Scientist: The target is a bacterial DUF4398 domain-containing protein: MDRLVALAVVAVSLGACGGMSREAARREVQQLTVLYQENRPKFVVQKQEMIQAKSCERATALRAAADELVKEAAMSPSKDDTLTLVQMELNQAAKECRAK

The starting design is an antibody Fv, numbered sequentially along each chain: VH: QVQLQQSGPELEKPGASVKISCKASGYTFTGYLTNWVKQSHGKSLEWIGLIYARYGHISYNQKFRGKATLTVDKSSSTAYMDLLSLTSEDSAVYFCARGKVRPNNFDYWGSGTPVTVSS VL: DIELTQSPAIMSASPGEKVTMTCSASSSVSPIHWYQQKSGTSPKRWIYDTSKLASGVPGRFSGSGSGNSYSLTISSVEAEDDATYYCQQDLGGLSTFGSGTKVEIK

Predicted structure:
Amino acid sequence: MDRLVALAVVAVSLGACGGMSREAARREVQQLTVLYQENRPKFVVQKQEMIQAKSCERATALRAAADELVKEAAMSPSKDDTLTLVQMELNQAAKECRAK
Amino acid sequence: QVQLQQSGPELEKPGASVKISCKASGYTFTGYLTNWVKQSHGKSLEWIGLIYARYGHISYNQKFRGKATLTVDKSSSTAYMDLLSLTSEDSAVYFCARGKVRPNNFDYWGSGTPVTVSS
Amino acid sequence: DIELTQSPAIMSASPGEKVTMTCSASSSVSPIHWYQQKSGTSPKRWIYDTSKLASGVPGRFSGSGSGNSYSLTISSVEAEDDATYYCQQDLGGLSTFGSGTKVEIK
Repeated sequence: MDRLVALAVVAVSLGACGGMSREAARREVQQLTVLYQENRPKFVVQKQEMIQAKSCERATALRAAADELVKEAAMSPSKDDTLTLVQMELNQAAKECRAK
Repeated sequence: QVQLQQSGPELEKPGASVKISCKASGYTFTGYLTNWVKQSHGKSLEWIGLIYARYGHISYNQKFRGKATLTVDKSSSTAYMDLLSLTSEDSAVYFCARGKVRPNNFDYWGSGTPVTVSS
Repeated sequence: DIELTQSPAIMSASPGEKVTMTCSASSSVSPIHWYQQKSGTSPKRWIYDTSKLASGVPGRFSGSGSGNSYSLTISSVEAEDDATYYCQQDLGGLSTFGSGTKVEIK
């Protein structure tokens, strides 16, 4: 029962609005933050691919997740500028995606 | 003393380009954002974009993409803004301003660089 | 884009009066920052993080608000307060300024 319920929830989330679940978006932002630190050129390529593919719902979901994560980080004694820089990149990407 | 020293007034013709400099002193340049702000004829302020010298991160107000290009020279602690394909609408005073990555409020400002685009 | 609407655009006050100006956001923002600009000079940070006074700012200034609505209050204006005041938000690393409130002291 629990596995079937979990699979149904995941399937519904993936297909619901053509967008990402909140939790999937938060995980991806954390992965993008690591990528930014370790390989910024690859981060830039992935950002541009998202814009060029017109994945605007995905860009918006990632922007929203980054905003949440930055707000949560500001509530703790953390000095991680990289997450904030990724937030800035995602906000710009979401705007560029919708610009024409 | 934290200071942002901007280059002097510019007078240009339509279609030309101009490069404005902003030399930082009194702080670790790579530890802060440099913001650029346009003010047309004593009117409201428009944020153009920012550059973070540590990682080369640049963000633009979408309105200014293709008009403004931001660069830095870490060795001289200097930020630059190029304005391309000038028109009379680009006539303004341009400021650079320092901010932290978060929050990005502008605690120190340059004196401004007037740019006049004449017919 | 988040738009910041300042009101009023222009106001007059006599020395000693209390003045309040507002900054309204098109969507929820936090925090808001304020700048004072006198004619012919660069803006100066005045209030940051909604309510914190920048260094050297007189105690007659205060900032408040949350969500979509923020204000700057001068409890008893003085002649030196003659200036334009701008609000600014920086949510998501994309800054916006309000259109400004010009305070004229008579």

How does it sit?

Colleague: Every structure and binding outcome here is predicted rather than measured. The Fv rests against a helical surface. Heavy Leu50, Tyr52, Tyr55 and His57 in CDR-H2 gather around target Leu85 and Met88, while heavy Val101 and Arg102 in CDR-H3 cover target Thr84. Light Gly92 and Leu94 in CDR-L3 reach target Asn91 and Lys95. From the framework, heavy Arg65 and light Asp1 form salt bridges with target Glu96 and Lys95, respectively.

Scientist: What does heavy p.Arg102Val do?

Colleague: The arginine lies against target Thr84. This mutant ranks far lower than the start and has no reliable pose. A short, branched valine may lack the reach or charge needed here.

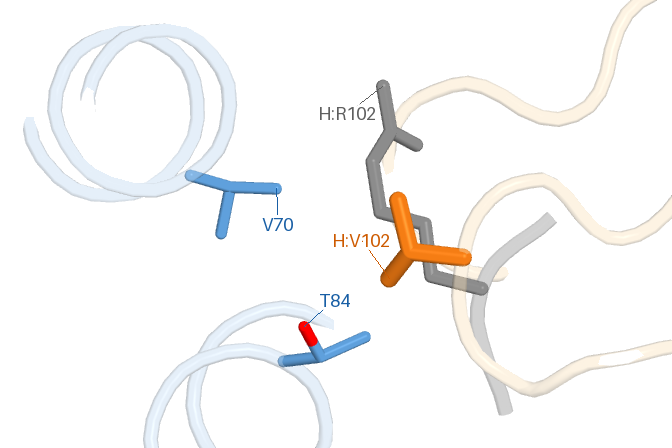
Heavy p.Arg102Val beside target Val70 and Thr84, with the old side chain gray, the new one orange and target residues blue. The close-ups each come from a single predicted structure, whose polar contacts are dashed; only those that persist from model to model count as bonds in the text.

Scientist: And heavy p.Ile58Phe + heavy p.Arg102Lys + light p.Gly93Pro?

Colleague: The isoleucine grazes target Gln92, the arginine meets Thr84, and the glycine brushes Met88. Predicted affinity is much lower than for the start. No dependable pose emerges, so contacts cannot explain the drop, and no single swap can be blamed.

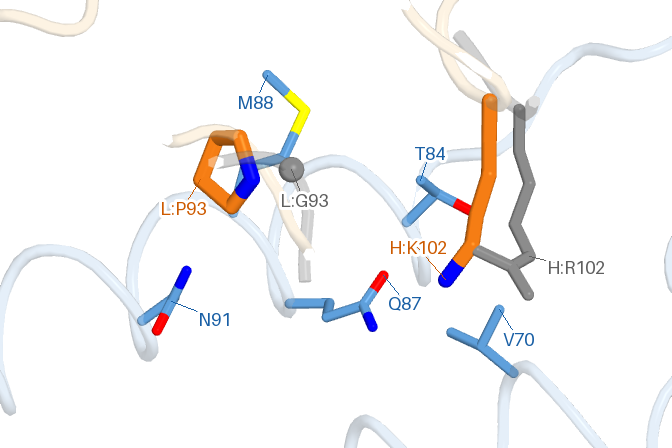
Heavy p.Arg102Lys + light p.Gly93Pro near target Val70, Thr84 and Met88.

Scientist: What about heavy p.Tyr52Arg + light p.Gly92Asn + light p.Gly93Asp?

Colleague: The tyrosine covers target Leu85, light Gly92 makes a backbone hydrogen bond with target Asn91, and light Gly93 skims target Met88. The mutant is expected to be a much weaker binder than the start. Its placement is uncertain, though two new charges beside a hydrophobic patch could be costly.

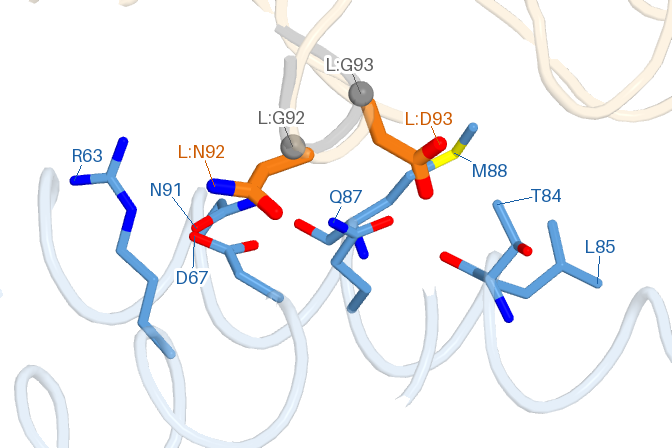
Light p.Gly92Asn + light p.Gly93Asp, overlaid on the earlier design's pose, near target Gln87, Met88 and Asn91.

Scientist: How does heavy p.Tyr55Asp + heavy p.Val101Asn + light p.Gly92Pro fare?

Colleague: The tyrosine touches target Tyr36, Arg40 and Leu85, the valine touches target Asp81, Thr84 and Leu85, and the glycine bonds to target Asn91. This ranks lower than the start, without a trustworthy pose. Losing nonpolar cover over target Leu85 may matter, as may proline's backbone constraint.

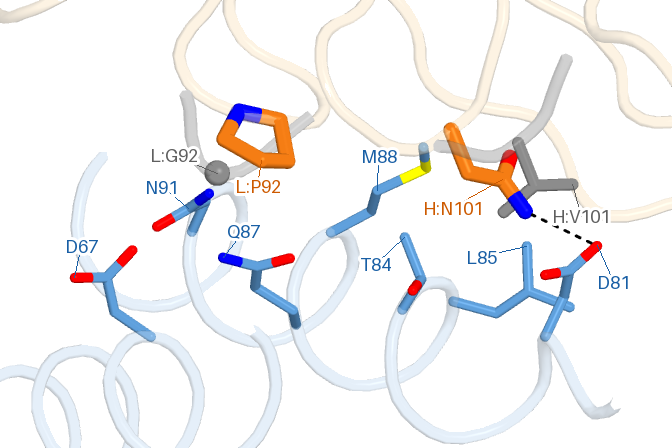
Heavy p.Val101Asn + light p.Gly92Pro near target Asp81, Leu85 and Asn91.

Scientist: What happens with light p.Leu94Glu?

Colleague: The leucine leans on target Lys95. The mutant is predicted to bind far more tightly and becomes the running best. Glutamate forms a salt bridge with that lysine and hydrogen bonds with target Asn91 and Gln92. Heavy Ser59, Tyr60 and Arg65 also gain contacts with target Gln92. An acid probably suits this patch because it can pair with both the positive charge and the neighbouring amides.

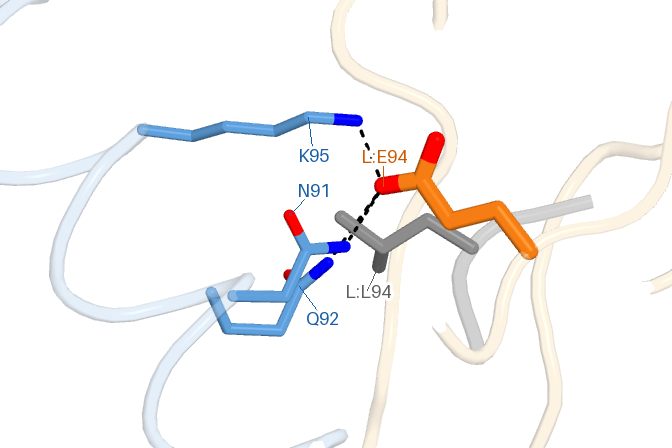
Light p.Leu94Glu with target Asn91, Gln92 and Lys95.

Scientist: On that background, what of heavy p.Ser59Ala + heavy p.Arg102Lys + light p.Glu94Asp?

Colleague: The serine touches target Gln92, the arginine now spans target Val70 and Thr84, and the glutamate holds the polar contacts just described. This ranks far below the running best. Aspartate keeps the salt bridge but loses the hydrogen bonds, lysine retains only target Thr84, and alanine hardly reaches target Gln92, which also loses its bond to heavy Arg65. All three side chains are smaller, so reach may be the problem, but their effects cannot be separated.

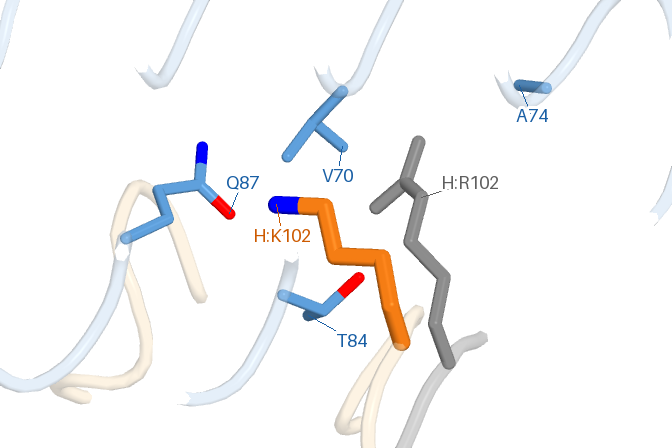
Heavy p.Arg102Lys with target Val70, Ala74 and Thr84.

Scientist: And heavy p.His57Lys?

Colleague: The histidine sits against target Met88 and Glu89, hydrogen bonding to the latter. The swap is predicted to be very harmful. Lysine gains a salt bridge with target Glu89 and a hydrogen bond to Gln92, and light Asp1 regains target Lys95. However, the packing on target Met88 goes, and heavy Ser59, Tyr60 and Arg65 release target Gln92. The new charge pairs apparently cannot repay those losses.

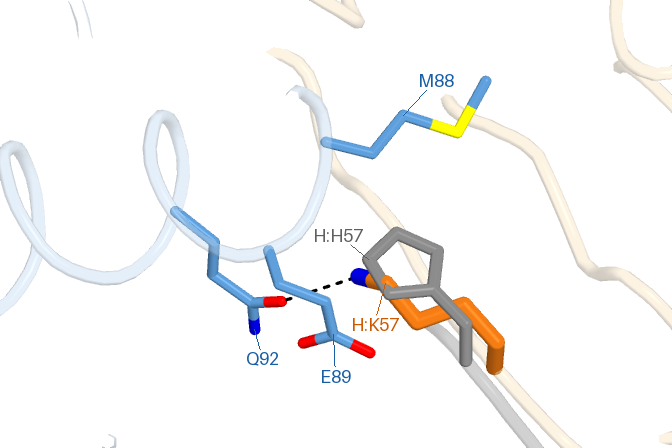
Heavy p.His57Lys with target Met88, Glu89 and Gln92.

Scientist: What does light p.Glu94Tyr give?

Colleague: The glutamate engages target Asn91, Gln92 and Lys95. Predicted affinity is lower than for the running best. Tyrosine simply rests on that lysine, which pairs with light Asp1 instead, while heavy Ser59 and Arg65 lose target Gln92. As with leucine, packing seems a poor substitute for glutamate's polar bonds.

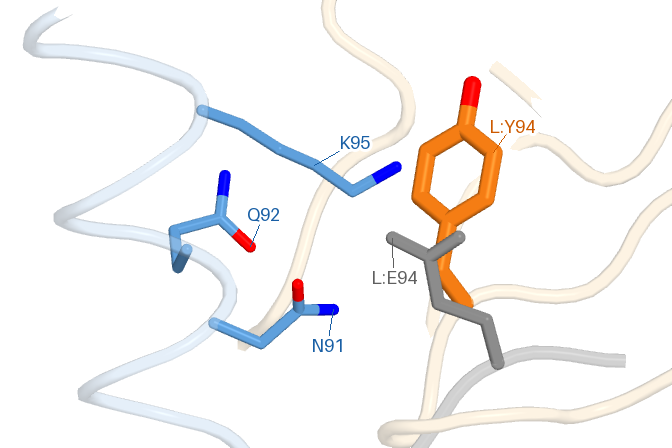
Light p.Glu94Tyr with target Asn91, Gln92 and Lys95.

Scientist: How about heavy p.Val101His?

Colleague: The valine nestles among target Asp81, Thr84 and Leu85. The mutant is predicted to bind far more weakly than the running best. It cannot be placed with confidence, but a larger, more polar ring may fit this spot poorly.

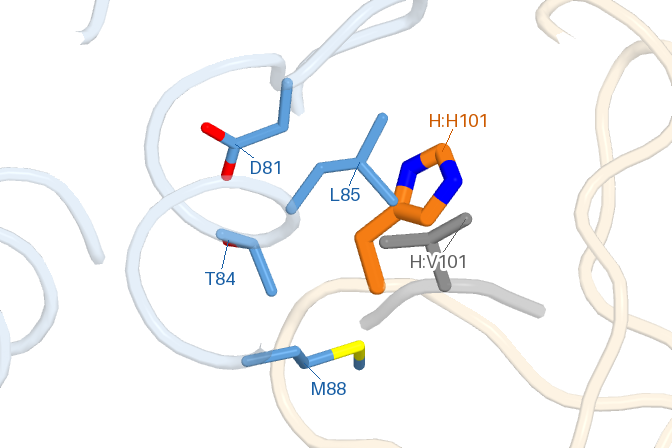
Heavy p.Val101His with target Asp81, Thr84 and Leu85.

Scientist: And heavy p.His57Phe + light p.Asp90Ser + light p.Gly92Tyr?

Colleague: The histidine contacts target Met88 and Glu89, the aspartate has no consistent target partner, and the glycine has its backbone bond to target Asn91. This mutant is expected to be a stronger binder, so all three swaps join the running best. Tyrosine lies across target Arg63, Asp67, Gln87 and Asn91, hydrogen bonding to Asp67. Phenylalanine covers target Met88, Glu89 and Gln92, without histidine's hydrogen bond. Target Gln92 trades heavy Ser59, Tyr60 and Arg65 for a backbone bond with heavy Ile58, and light Asp1 pairs with target Lys95. Broader aromatic packing plausibly helps, though no swap can take the credit alone.

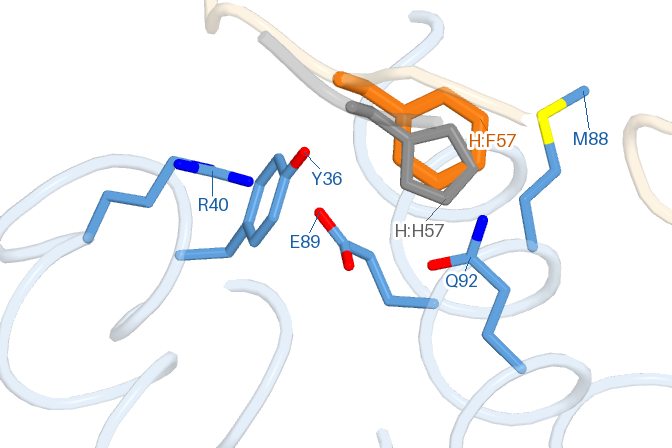
Heavy p.His57Phe with target Met88, Glu89 and Gln92.

Scientist: What follows from light p.Gly93Thr?

Colleague: The glycine only just reaches target Met88. The mutant ranks far lower than the running best. Threonine makes fuller contact with that methionine, so the contacts do not explain the result. Perhaps the loop needs a backbone shape that glycine adopts more easily.

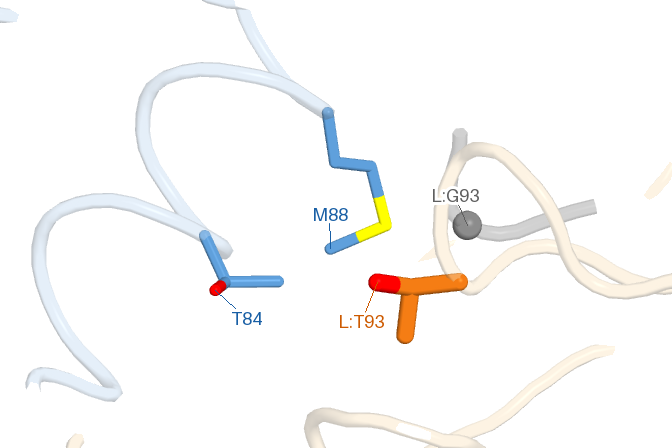
Light p.Gly93Thr with target Thr84 and Met88.

Scientist: What about heavy p.Tyr52Trp + heavy p.Tyr55Asp + heavy p.Arg102Lys?

Colleague: Heavy Tyr52 touches target Leu85. Heavy Tyr55 touches target Tyr36, Arg40 and Leu85, with a backbone bond to Arg40, and heavy Arg102 here meets target Ala74. Predicted affinity is much lower than for the running best. Tryptophan stays on target Leu85. Aspartate gains a salt bridge with target Arg40 and a hydrogen bond to Tyr36 but leaves Leu85, while lysine merely grazes target Asp80, Asp81 and Thr84. Heavy Arg65 also pairs with target Glu96. Lost packing may outweigh these polar gains, though the swaps are confounded.

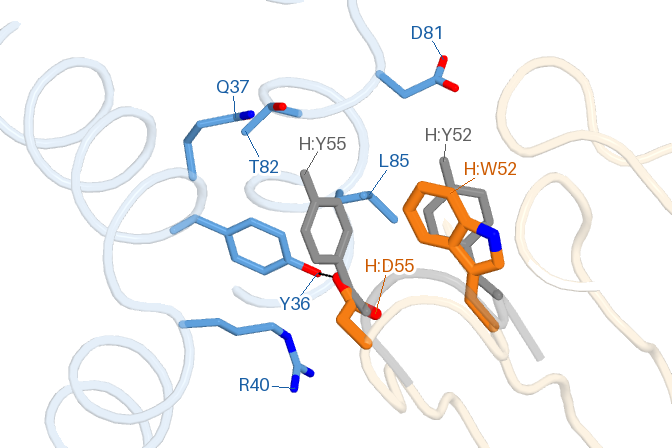
Heavy p.Tyr55Asp + heavy p.Tyr52Trp with target Tyr36, Arg40 and Leu85.

Scientist: How does heavy p.Phe57Tyr compare?

Colleague: The phenylalanine covers target Met88, Glu89 and Gln92. The swap is predicted to be harmless, ranking about level, and the running best keeps phenylalanine. Tyrosine preserves the packing and adds a hydrogen bond to target Gln92, while light Asp1 loses its salt bridge. The ring seems to matter more than the hydroxyl.

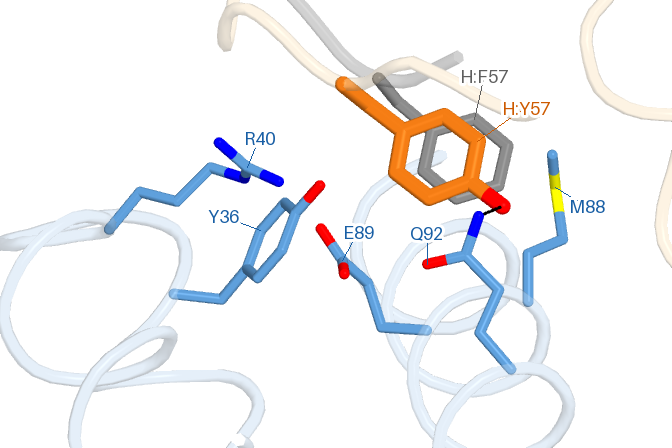
Heavy p.Phe57Tyr with target Met88, Glu89 and Gln92.

Scientist: And heavy p.Tyr52His?

Colleague: The tyrosine rests on target Leu85. This mutant ranks higher and becomes the running best. Histidine keeps that contact, and heavy Phe57 now reaches the same leucine, although heavy Tyr55 stops packing against target Arg40. The smaller ring may let the loop settle more closely around the leucine.

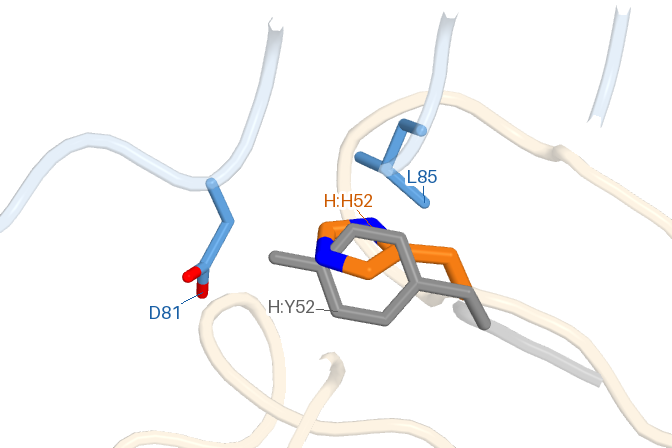
Heavy p.Tyr52His with target Asp81 and Leu85.

Scientist: What does heavy p.Phe57Ala do?

Colleague: The ring now spans target Leu85, Met88, Glu89 and Gln92. The mutant is predicted to bind more weakly than the running best. Alanine retains only target Glu89. Heavy Ile58 loses its bond to target Gln92, and light Tyr92 loses its bond to target Asp67 and its contact with Gln87. Heavy Leu50 and Ser59 pick up target Met88, and heavy Tyr55 again packs against target Arg40, but this apparently cannot replace the ring.

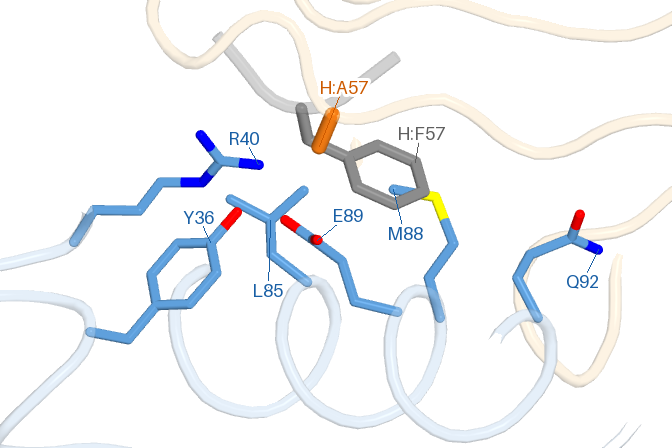
Heavy p.Phe57Ala with target Leu85, Met88, Glu89 and Gln92.

Scientist: Which design is best overall?

Colleague: The one carrying heavy p.Tyr52His + heavy p.His57Phe + light p.Asp90Ser + light p.Gly92Tyr + light p.Leu94Glu. It ranks far higher than the start, with a confidently predicted interface, and its sequence is: VH: QVQLQQSGPELEKPGASVKISCKASGYTFTGYLTNWVKQSHGKSLEWIGLIHARYGFISYNQKFRGKATLTVDKSSSTAYMDLLSLTSEDSAVYFCARGKVRPNNFDYWGSGTPVTVSS VL: DIELTQSPAIMSASPGEKVTMTCSASSSVSPIHWYQQKSGTSPKRWIYDTSKLASGVPGRFSGSGSGNSYSLTISSVEAEDDATYYCQQSLYGESTFGSGTKVEIK

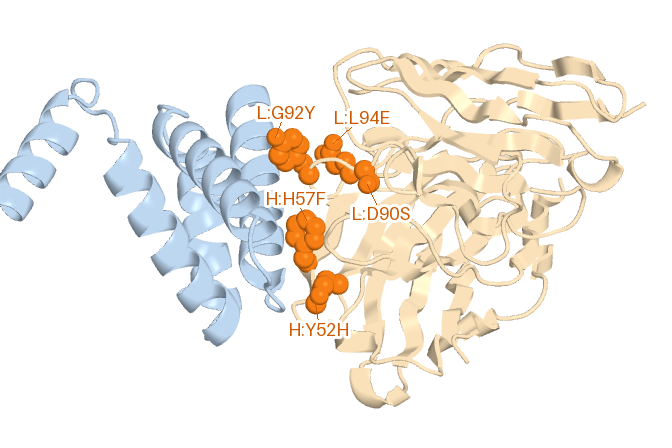
The whole final complex, with the target pale blue, the binder pale orange and side chains that differ from the start as orange spheres.

Scientist: So what does this target want from a binder?

Colleague: The predictions favor rings around target Leu85 and Met88: histidine at heavy 52, tyrosine retained at heavy 55, and phenylalanine or tyrosine at heavy 57, with a backbone bond from heavy Ile58 to target Gln92. They favor a compact valine at heavy 101 and a long arginine at heavy 102, reaching target Val70, Ala74 and Thr84. Light 94 does best as glutamate facing target Lys95, and light 93 as glycine. Tyrosine at light 92 extends the interface to target Asp67, though its support comes from a combined mutant.

They argue against shortening heavy 102, putting histidine at heavy 101, removing the ring at heavy 57, adding a side chain at light 93, or trading hydrophobic packing on target Leu85 and Met88 for a salt bridge.